The target is a carbohydrate-binding domain-containing protein from Oscillospiraceae.

Target sequence: MSMLVSYSETPLVLDAVSALKVTHYCGHSALDDVYAYFRAFVCGAGLTFSLTSFERRPPRESRVGAALCLDPQAEEYLFFSTNGAMESECALYREQGGGPDLQVRPLALPQQPARFGGSDEQGFYWGCEVLLDEAFLRETFGVRLRPGSVFTGNVYKYAAGEAAFGAAFPSPPGAGLPCRAGFGEFVVVPY

Starting minibinder sequence: SREIRELQRELDDAQDDVNEAFHAVIRAALDGGDEEGFEEAARAFLRALRRYFDIQRELAALFRR

Backbone model:
Amino acid sequence: MSMLVSYSETPLVLDAVSALKVTHYCGHSALDDVYAYFRAFVCGAGLTFSLTSFERRPPRESRVGAALCLDPQAEEYLFFSTNGAMESECALYREQGGGPDLQVRPLALPQQPARFGGSDEQGFYWGCEVLLDEAFLRETFGVRLRPGSVFTGNVYKYAAGEAAFGAAFPSPPGAGLPCRAGFGEFVVVPY
Amino acid sequence: SREIRELQRELDDAQDDVNEAFHAVIRAALDGGDEEGFEEAARAFLRALRRYFDIQRELAALFRR
């Protein structure tokens, strides 16, 4: 199963592109019933993505995150995560034998993530929007995302300090998060 | 609004249909292919992709209002 990521020369509206939903839960957690998803598009400015969680008052340990291997040939990939208080983390990760992948080093984002929140018919939600601009993509990962580009990744809903989590693509049993072996495909398509 | 959420659900369903149609193209290619069967699968994939973008454009139009 692949996530379609639309490319347009001008910015798109994140609420008007398809969502990748967190639907695969490992273990048992108070967060199993939390609805969360990821949306993304690419334009001349770079890759814009959002993480959304439907939680009225998220505890501080409640997090959403996206792991993105933007160059499928690279050993290292980006993992961004945040909680409802915008205590965000971004770092490079790589595989190691057994368990979750190894954090290699922190990574500074080109712009501060933008928080959003509100309510609709499904309830109260919070989230953030992240721009990985063209210079950051080129300089950090050596990539330029255009129609036909493929990258891999996953999206997680979890609580810090707990082993249970949800993922958009199924992870290997017992692997934890992030785990490159559980990454799915993202395909950039023309708008 | 209810209209927006209906279109968002339709867009998500259309994405699943594109993935199913793409896998059908791959299966037709690997079967060592009846050329007519492959072409039929390819046309179905393009129809699914067109439907996906039609829904996306309709949804986007609601945010311009």
């Amino acid at each position: 199963m692949s996530m379609l990521v639309s490319y347009s020369e001008t910015p798109l509206v994140l609420d008007a592109v398809s969502a990748l939903k967190v639907t695969h839960y490992c273990g048992h957690s108070a967060l199993d019933d939390v609805y969360a998803y990821f949306r993304a598009f690419v334009c001349g400015a770079g890759l814009t993505f959002s993480l959304t969680s439907f939680e009225r008052r998220p505890p501080r340990e409640s997090r959403v995150g996206a792991a993105l291997c933007l160059d499928p040939q690279a050993e290292e990939y980006l993992f961004f995560s945040t909680n409802g208080a915008m205590e965000s983390e971004c770092a490079l990760y790589r595989e190691q034998g057994g368990g979750p992948d190894l954090q290699v080093r922190p990574l500074a984002l080109p712009q501060q993530p933008a928080r959003f929140g509100g309510s609709d018919e499904q309830g109260f939600y919070w989230g953030c929007e992240v721009l990985l601009d063209e210079a950051f993509l080129r300089e950090t990962f050596g990539v330029r995302l255009r129609p036909g580009s493929v990258f891999t990744g996953n999206v997680y809903k979890y609580a810090a300090g707990e082993a249970a989590f949800g993922a958009a693509f199924p992870s290997p049993p017992g692997a934890g998060l992030p785990c490159r072996a559980g990454f799915g495909e993202f395909v950039v398509v023309p708008y | 609004s209810r209209e927006i959420r209906e279109l968002q659900r339709e867009l998500d369903d259309a994405q699943d249909d594109v993935n199913e149609a793409f896998h059908a193209v791959i299966r037709a290619a690997l079967d060592g292919g009846d050329e007519e069967g492959f072409e039929e699968a390819a046309r179905a994939f393009l129809r699914a992709l067109r439907r996906y973008f039609d829904i996306q454009r309709e949804l986007a139009a609601l945010f311009r209002r």

Every structure here, and every gain, loss or tie in binding, is a computed estimate rather than a measurement.

## Design 1: position 15

With glutamate in place of its Gln15, is the binder going to bind the target worse?

Prediction: Yes, worse. Gln15 lies against the target's Leu4 and hydrogen-bonds to that residue's backbone and to Ser18. The variant cannot be placed reliably on the target. Glutamate has a similar shape, but it is charged and cannot donate a hydrogen bond, which may suit this spot poorly. The starting design remains the running best.

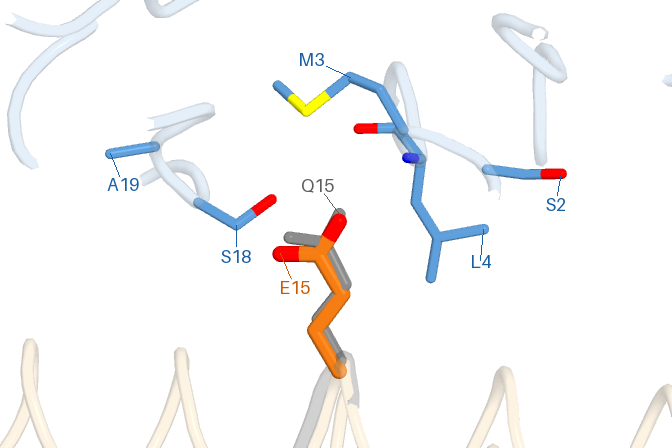
Glutamate in place of Gln15, overlaid on the earlier pose near target Leu4 and Ser18, with the old side chain gray, the new one orange and target residues blue. The close-ups each come from a single predicted structure, whose polar contacts are dashed; the description keeps to bonds found in a majority of the models.

## Design 2: position 5

Would lysine in place of the binder's Arg5 leave it binding any differently from the running best?

Prediction: Yes, more weakly. Arg5 rests against the target's Glu121, while the lysine variant has no dependable pose. Both side chains are long and positive, so this contact does not readily explain the drop. Arg5 stays.

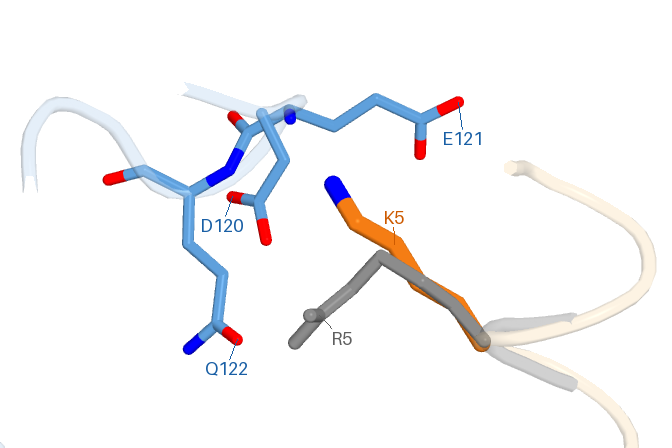
Lysine in place of Arg5, overlaid on the earlier pose near target Asp120, Glu121 and Gln122.

## Design 3: position 2

If a binder with glutamate in place of Arg2 were built, would it beat the running best?

Prediction: Probably not; it would fall short. Arg2 has no lasting contact with the target, yet reversing its charge leaves the binder's placement uncertain. Repulsion from the target's Glu121 is conceivable, but no contact demonstrates it. The mutation is dropped.

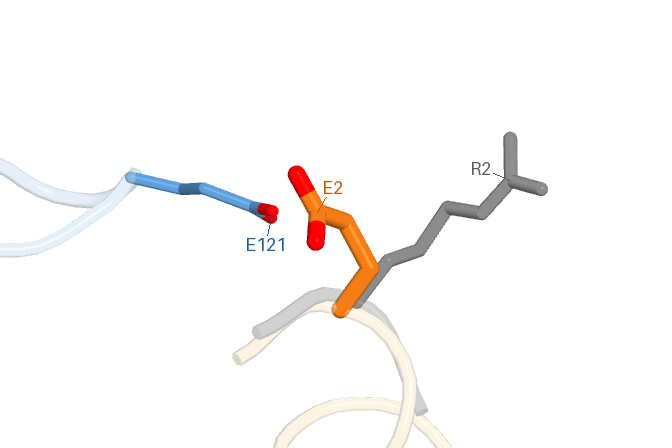
Glutamate in place of Arg2, overlaid on the earlier pose with target Glu121.

## Design 4: position 48

Where does a binder with lysine in place of Ala48 land relative to the running best?

Prediction: Above it. Neither residue at this second-helix position touches the target consistently. Elsewhere, the binder's Ala60 gains contact with target Tyr191, while its Val18 and Asn19 lose contact with target Leu4 and Met1, respectively. The benefit appears indirect, and these shifts do not explain it. This design becomes the running best.

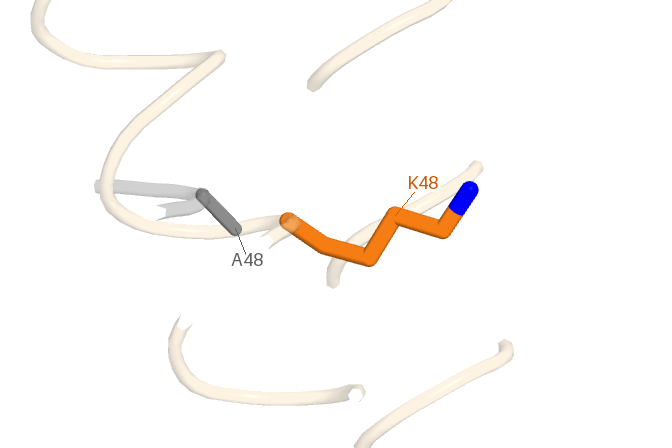
Lysine in place of Ala48, with no target residue near enough to draw.

## Design 5: positions 5 and 63

With leucine in place of both Arg5 and Phe63, is the binder going to bind worse?

Prediction: No, about equally. In the running best, Arg5 forms salt bridges with the target's Asp120 and Glu121. Leucine gives these up and leans on Glu121 and Gln122. At position 63, the smaller leucine still meets target Asp15 and Ala16 but no longer reaches Val13.

The binder also regains contacts around target Met1 and Leu4 while losing others. The salt bridges seem dispensable, though the mutations could be offsetting each other. Neither is kept.

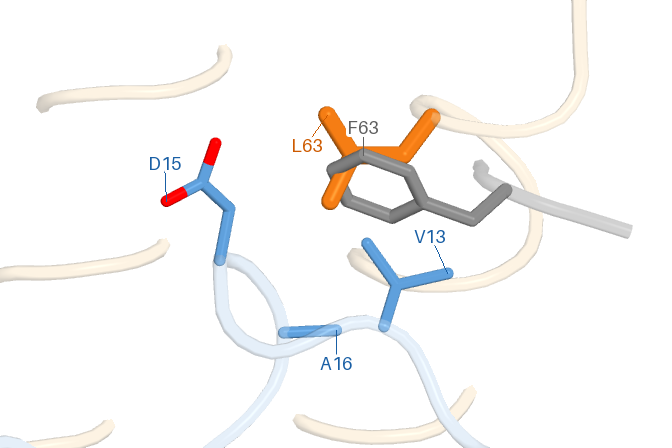
Leucine in place of Phe63, with target Val13, Asp15 and Ala16.

## Design 6: position 12

Would proline in place of the binder's Asp12 change how it binds?

Prediction: Yes, it would bind far more weakly. Asp12 forms a salt bridge with the target's Lys21 and a hydrogen bond to the backbone of target Ala19. No trustworthy pose emerges for the variant. Proline can make neither interaction and tends to kink a helix, so both lost chemistry and a distorted first helix may contribute. Asp12 stays.

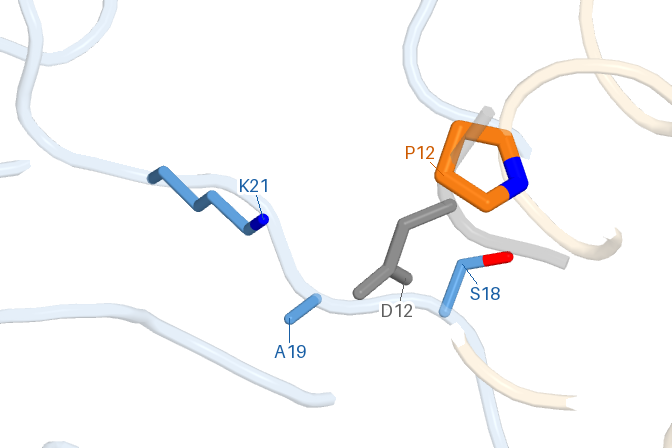
Proline in place of Asp12, with target Ser18, Ala19 and Lys21.

## Design 7: position 15

Assuming a binder with histidine in place of Gln15 were built, would it beat the running best?

Prediction: Probably not; they would be even. Gln15 here hydrogen-bonds to the backbone of target Leu4 and Ala19. Histidine keeps only the Leu4 bond, but sets its ring against target Met3, Leu4 and Ser18. That packing may compensate for the missing bond and for lost contacts with target Ser2, Lys21 and Tyr191. The running best is unchanged.

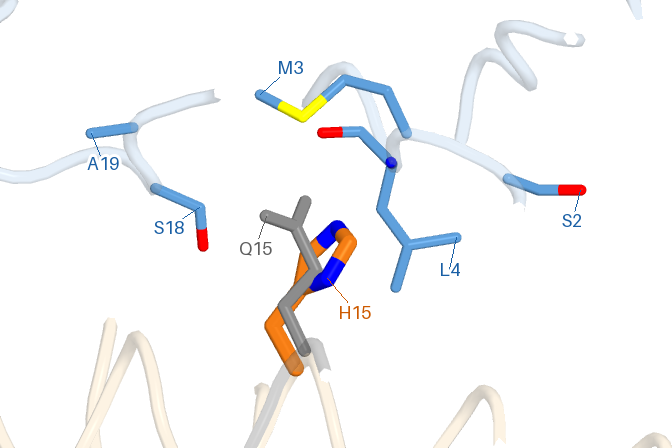
Histidine in place of Gln15, with target Met3, Leu4, Ser18 and Ala19.

## Design 8: positions 5 and 63

Where does a binder with glutamate in place of Arg5 and tryptophan in place of Phe63 land?

Prediction: Far below the running best, with no convincing position on the target. Glutamate puts negative charge where Arg5 pairs with the acidic target residues Asp120 and Glu121. Tryptophan adds bulk where Phe63 sits against target Val13, Asp15 and Ala16. Repulsion, crowding or both could be responsible, and both mutations are dropped.

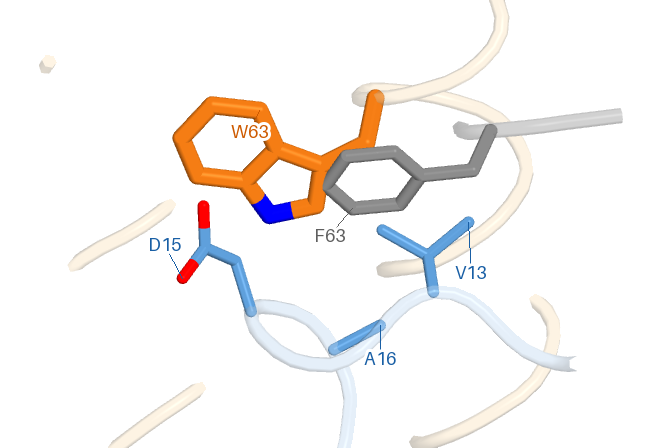
Tryptophan in place of Phe63, with target Val13, Asp15 and Ala16.

## Design 9: positions 15, 19 and 63

With histidine in place of Gln15, alanine in place of Asn19 and isoleucine in place of Phe63, is the binder going to bind worse?

Prediction: No, far better. His15 again bonds to the target's Leu4 backbone and nestles against Met3, Leu4 and Ser18. The binder's Ala19 trades asparagine's hydrogen bond to the target Ser2 backbone for contact with Met1. Ile63 covers the same target residues as phenylalanine.

Elsewhere, the binder's Val18 meets target Leu4 and its Phe22 reaches target Val187. Its Asp12 gains a hydrogen bond to target Ser18, while its Tyr52 loses one. Histidine alone gives a tie, so the gain presumably depends on the other mutations or on the combination. All three enter the running best.

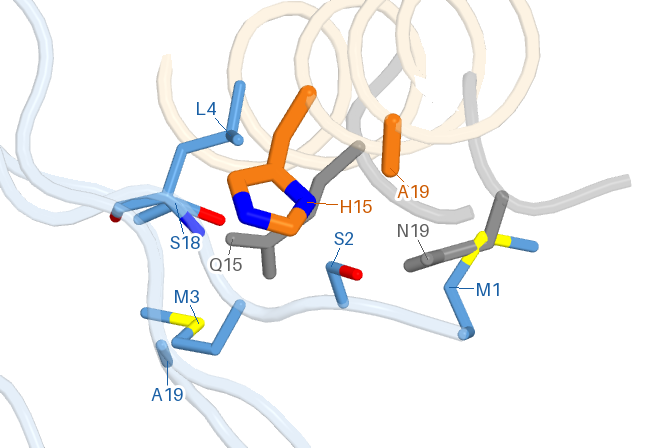
Histidine in place of Gln15 and alanine in place of Asn19, with target Met1 to Leu4, Ser18 and Ala19.

## Design 10: position 53

Would asparagine in place of the binder's Phe53 make any difference to binding?

Prediction: Yes, it would bind more strongly. Phe53 lies across Val189, Pro190 and Tyr191 at the end of the target chain. Asparagine keeps the Tyr191 contact and hydrogen-bonds to the Pro190 backbone. The binder's Leu49 now touches Pro190 and its Arg57 bonds to the Tyr191 backbone, although its Tyr52 loses a bond to the target Ser18 backbone.

A small polar side chain seems to make better use of the backbone groups here than an aromatic ring does. Asn53 joins the running best.

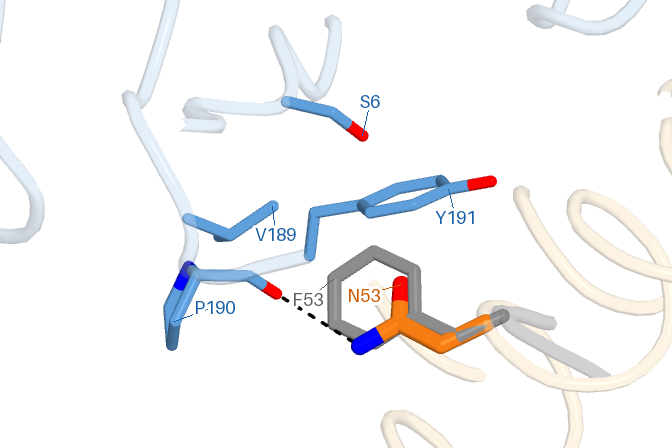
Asparagine in place of Phe53, with target Ser6, Val189, Pro190 and Tyr191.

## Design 11: positions 15 and 52

If a binder with threonine in place of His15 and valine in place of Tyr52 were built, would it beat the running best?

Prediction: Probably not; it would fall far short. Threonine hydrogen-bonds to target Ser18 but loses histidine's contacts with Met3 and Leu4, including the backbone bond. Valine only grazes Ser18, to which Tyr52 hydrogen-bonds. New contacts from the binder's His23 and Gln56 evidently do not compensate. Both replacements may be too short, though their effects cannot be separated. Neither is kept.

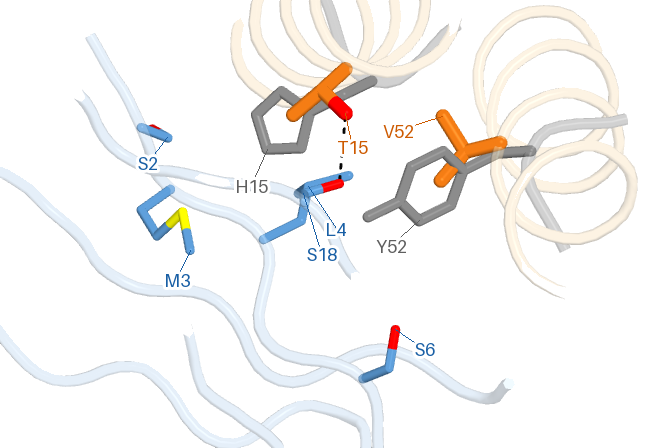
Threonine in place of His15 and valine in place of Tyr52, with target Met3, Leu4 and Ser18.

## Design 12: positions 8 and 18

Where does a binder with tyrosine in place of Gln8 and alanine in place of Val18 land?

Prediction: Above the running best. Tyrosine preserves glutamine's hydrogen bond to the target Asp15 backbone and also rests against that residue. Ala18 nearly loses valine's contact with target Leu4, but the binder's Ala19 takes it up. The binder's Tyr52 regains its bond to the target Ser18 backbone, and its Gln56 meets target Val17.

The added ring, a closer fit allowed by alanine, or both may help. The pair enters the running best.

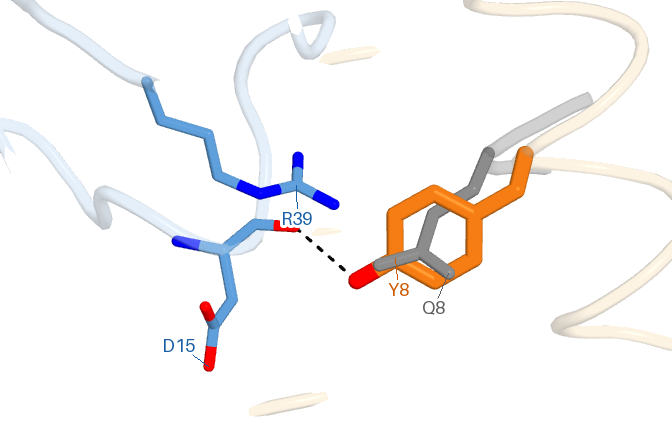
Tyrosine in place of Gln8, with target Asp15 and Arg39.

## Design 13: positions 11, 19 and 64

With isoleucine in place of Leu11, arginine in place of Ala19 and leucine in place of Arg64, is the binder going to bind worse?

Prediction: Yes, worse. Leu11 touches target Val17 and Ser18, whereas isoleucine, branching closer to the backbone, touches only Val17. Arg19 contacts target Ser2 instead of Leu4. Leu64 settles against target Val13, which Arg64 only brushes. The losses at Ser18 and Leu4 may outweigh that addition, but no single mutation can be blamed. All three are dropped.

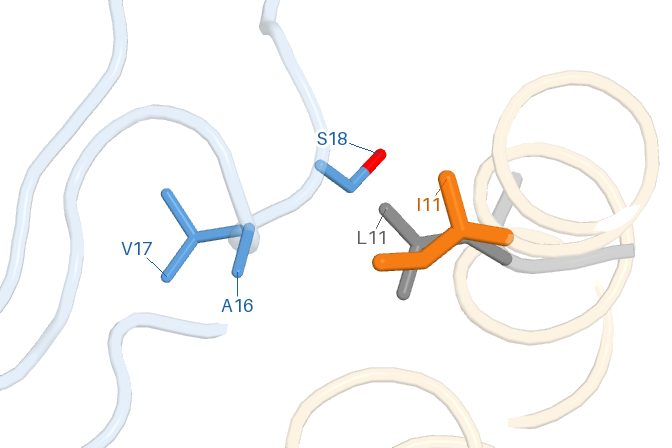
Isoleucine in place of Leu11, with target Ala16, Val17 and Ser18.

## Design 14: position 63

Would phenylalanine in place of the binder's Ile63 leave it binding any differently?

Prediction: No, essentially no differently. Both side chains lie against target Val13, Asp15 and Ala16, so this patch seems to accept either hydrophobic shape. The tie also suggests that isoleucine is not the main source of the gain in design 9. Ile63 stays.

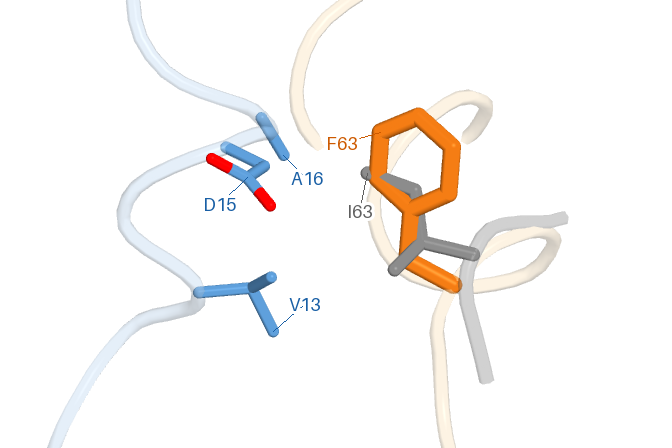
Phenylalanine in place of Ile63, with target Val13, Asp15 and Ala16.

## Design 15: position 60

Assuming a binder with leucine in place of Ala60 were built, would it beat the running best?

Prediction: Probably not; it would fall well behind. Ala60 touches target Val13. Leucine reaches Ala16 as well, but the binder's Gln56 loses contact with target Val17. The larger side chain may wedge the second helix away from a closely fitting surface. Ala60 stays.

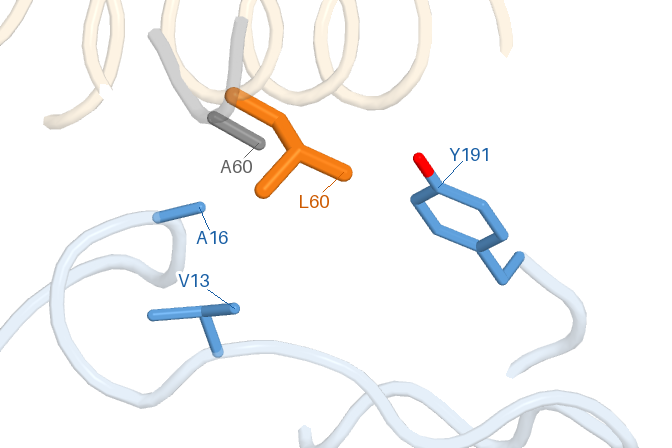
Leucine in place of Ala60, with target Val13, Ala16 and Tyr191.

## Design 16: position 15

Where does a binder with glutamate in place of His15 land relative to the running best?

Prediction: Far below it. The binder adopts a different pose, with Glu15 against target Met86. Histidine's contacts with target Met3, Leu4 and Ser18 are gone, along with its backbone bond. As in design 1, the original site appears to disfavor a negative side chain that cannot donate a hydrogen bond. His15 stays.

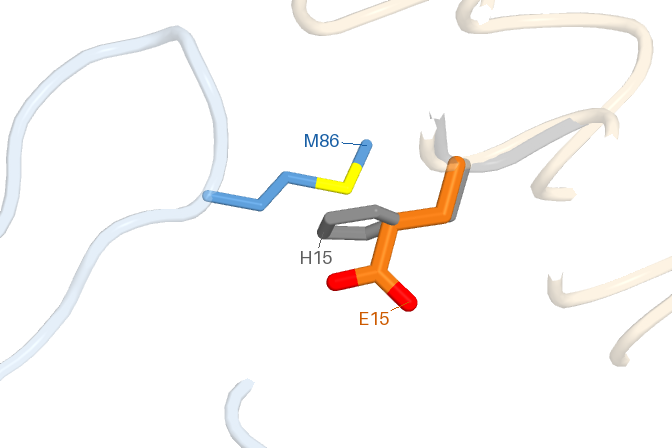
Glutamate in place of His15 near target Met86, with the earlier binder overlaid on the new pose.

## The overall best

Design 12 is the overall best, with a confidently modelled interface and predicted binding far better than the starting design's. It carries Tyr8, His15, Ala18, Ala19, Lys48, Asn53 and Ile63.

Final sequence: SREIRELYRELDDAHDDAAEAFHAVIRAALDGGDEEGFEEAARAFLRKLRRYNDIQRELAALIRR

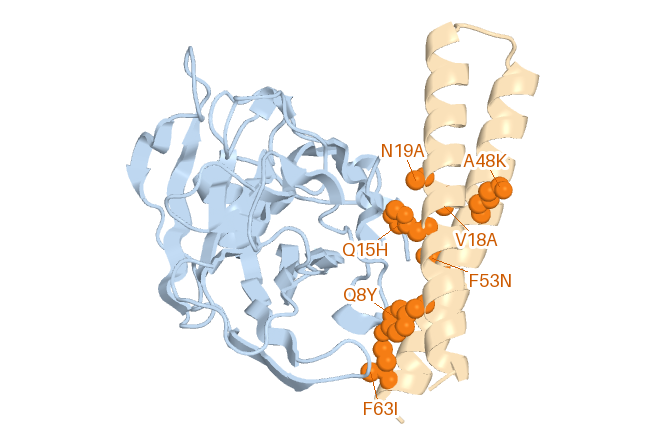
The whole final complex, with the target pale blue, the binder pale orange and side chains that differ from the start as orange spheres.

## What the predictions favor

On the binder's first helix, the predictions favor histidine or glutamine at position 15, each able to hydrogen-bond to the target's Leu4 backbone. Around it, Leu11 supplies hydrophobic contact with target Val17, Asp12 pairs with target Lys21, and Phe22 meets target Val187. Tyrosine at 8, against target Asp15, and alanines at 18 and 19, near target Leu4, are favored only as parts of combinations.

On the second helix, they favor a small polar residue at 53 for the target's Pro190 backbone, alanine at 60, and a hydrophobic residue such as isoleucine or phenylalanine at 63 for target Val13 and Ala16. The binder's Tyr52, Gln56 and Arg57 add hydrogen bonds to target Ser18, Ser6 and Tyr191, respectively. Lysine at 48 is favored without a clear structural reason.

The predictions argue most strongly against glutamate at 15, proline at 12 and leucine's added bulk at 60. They also disfavor glutamate at 2 and lysine at 5. Shortening 15 and 52 together, pairing glutamate at 5 with tryptophan at 63, and combining isoleucine at 11, arginine at 19 and leucine at 64 are all predicted to weaken binding.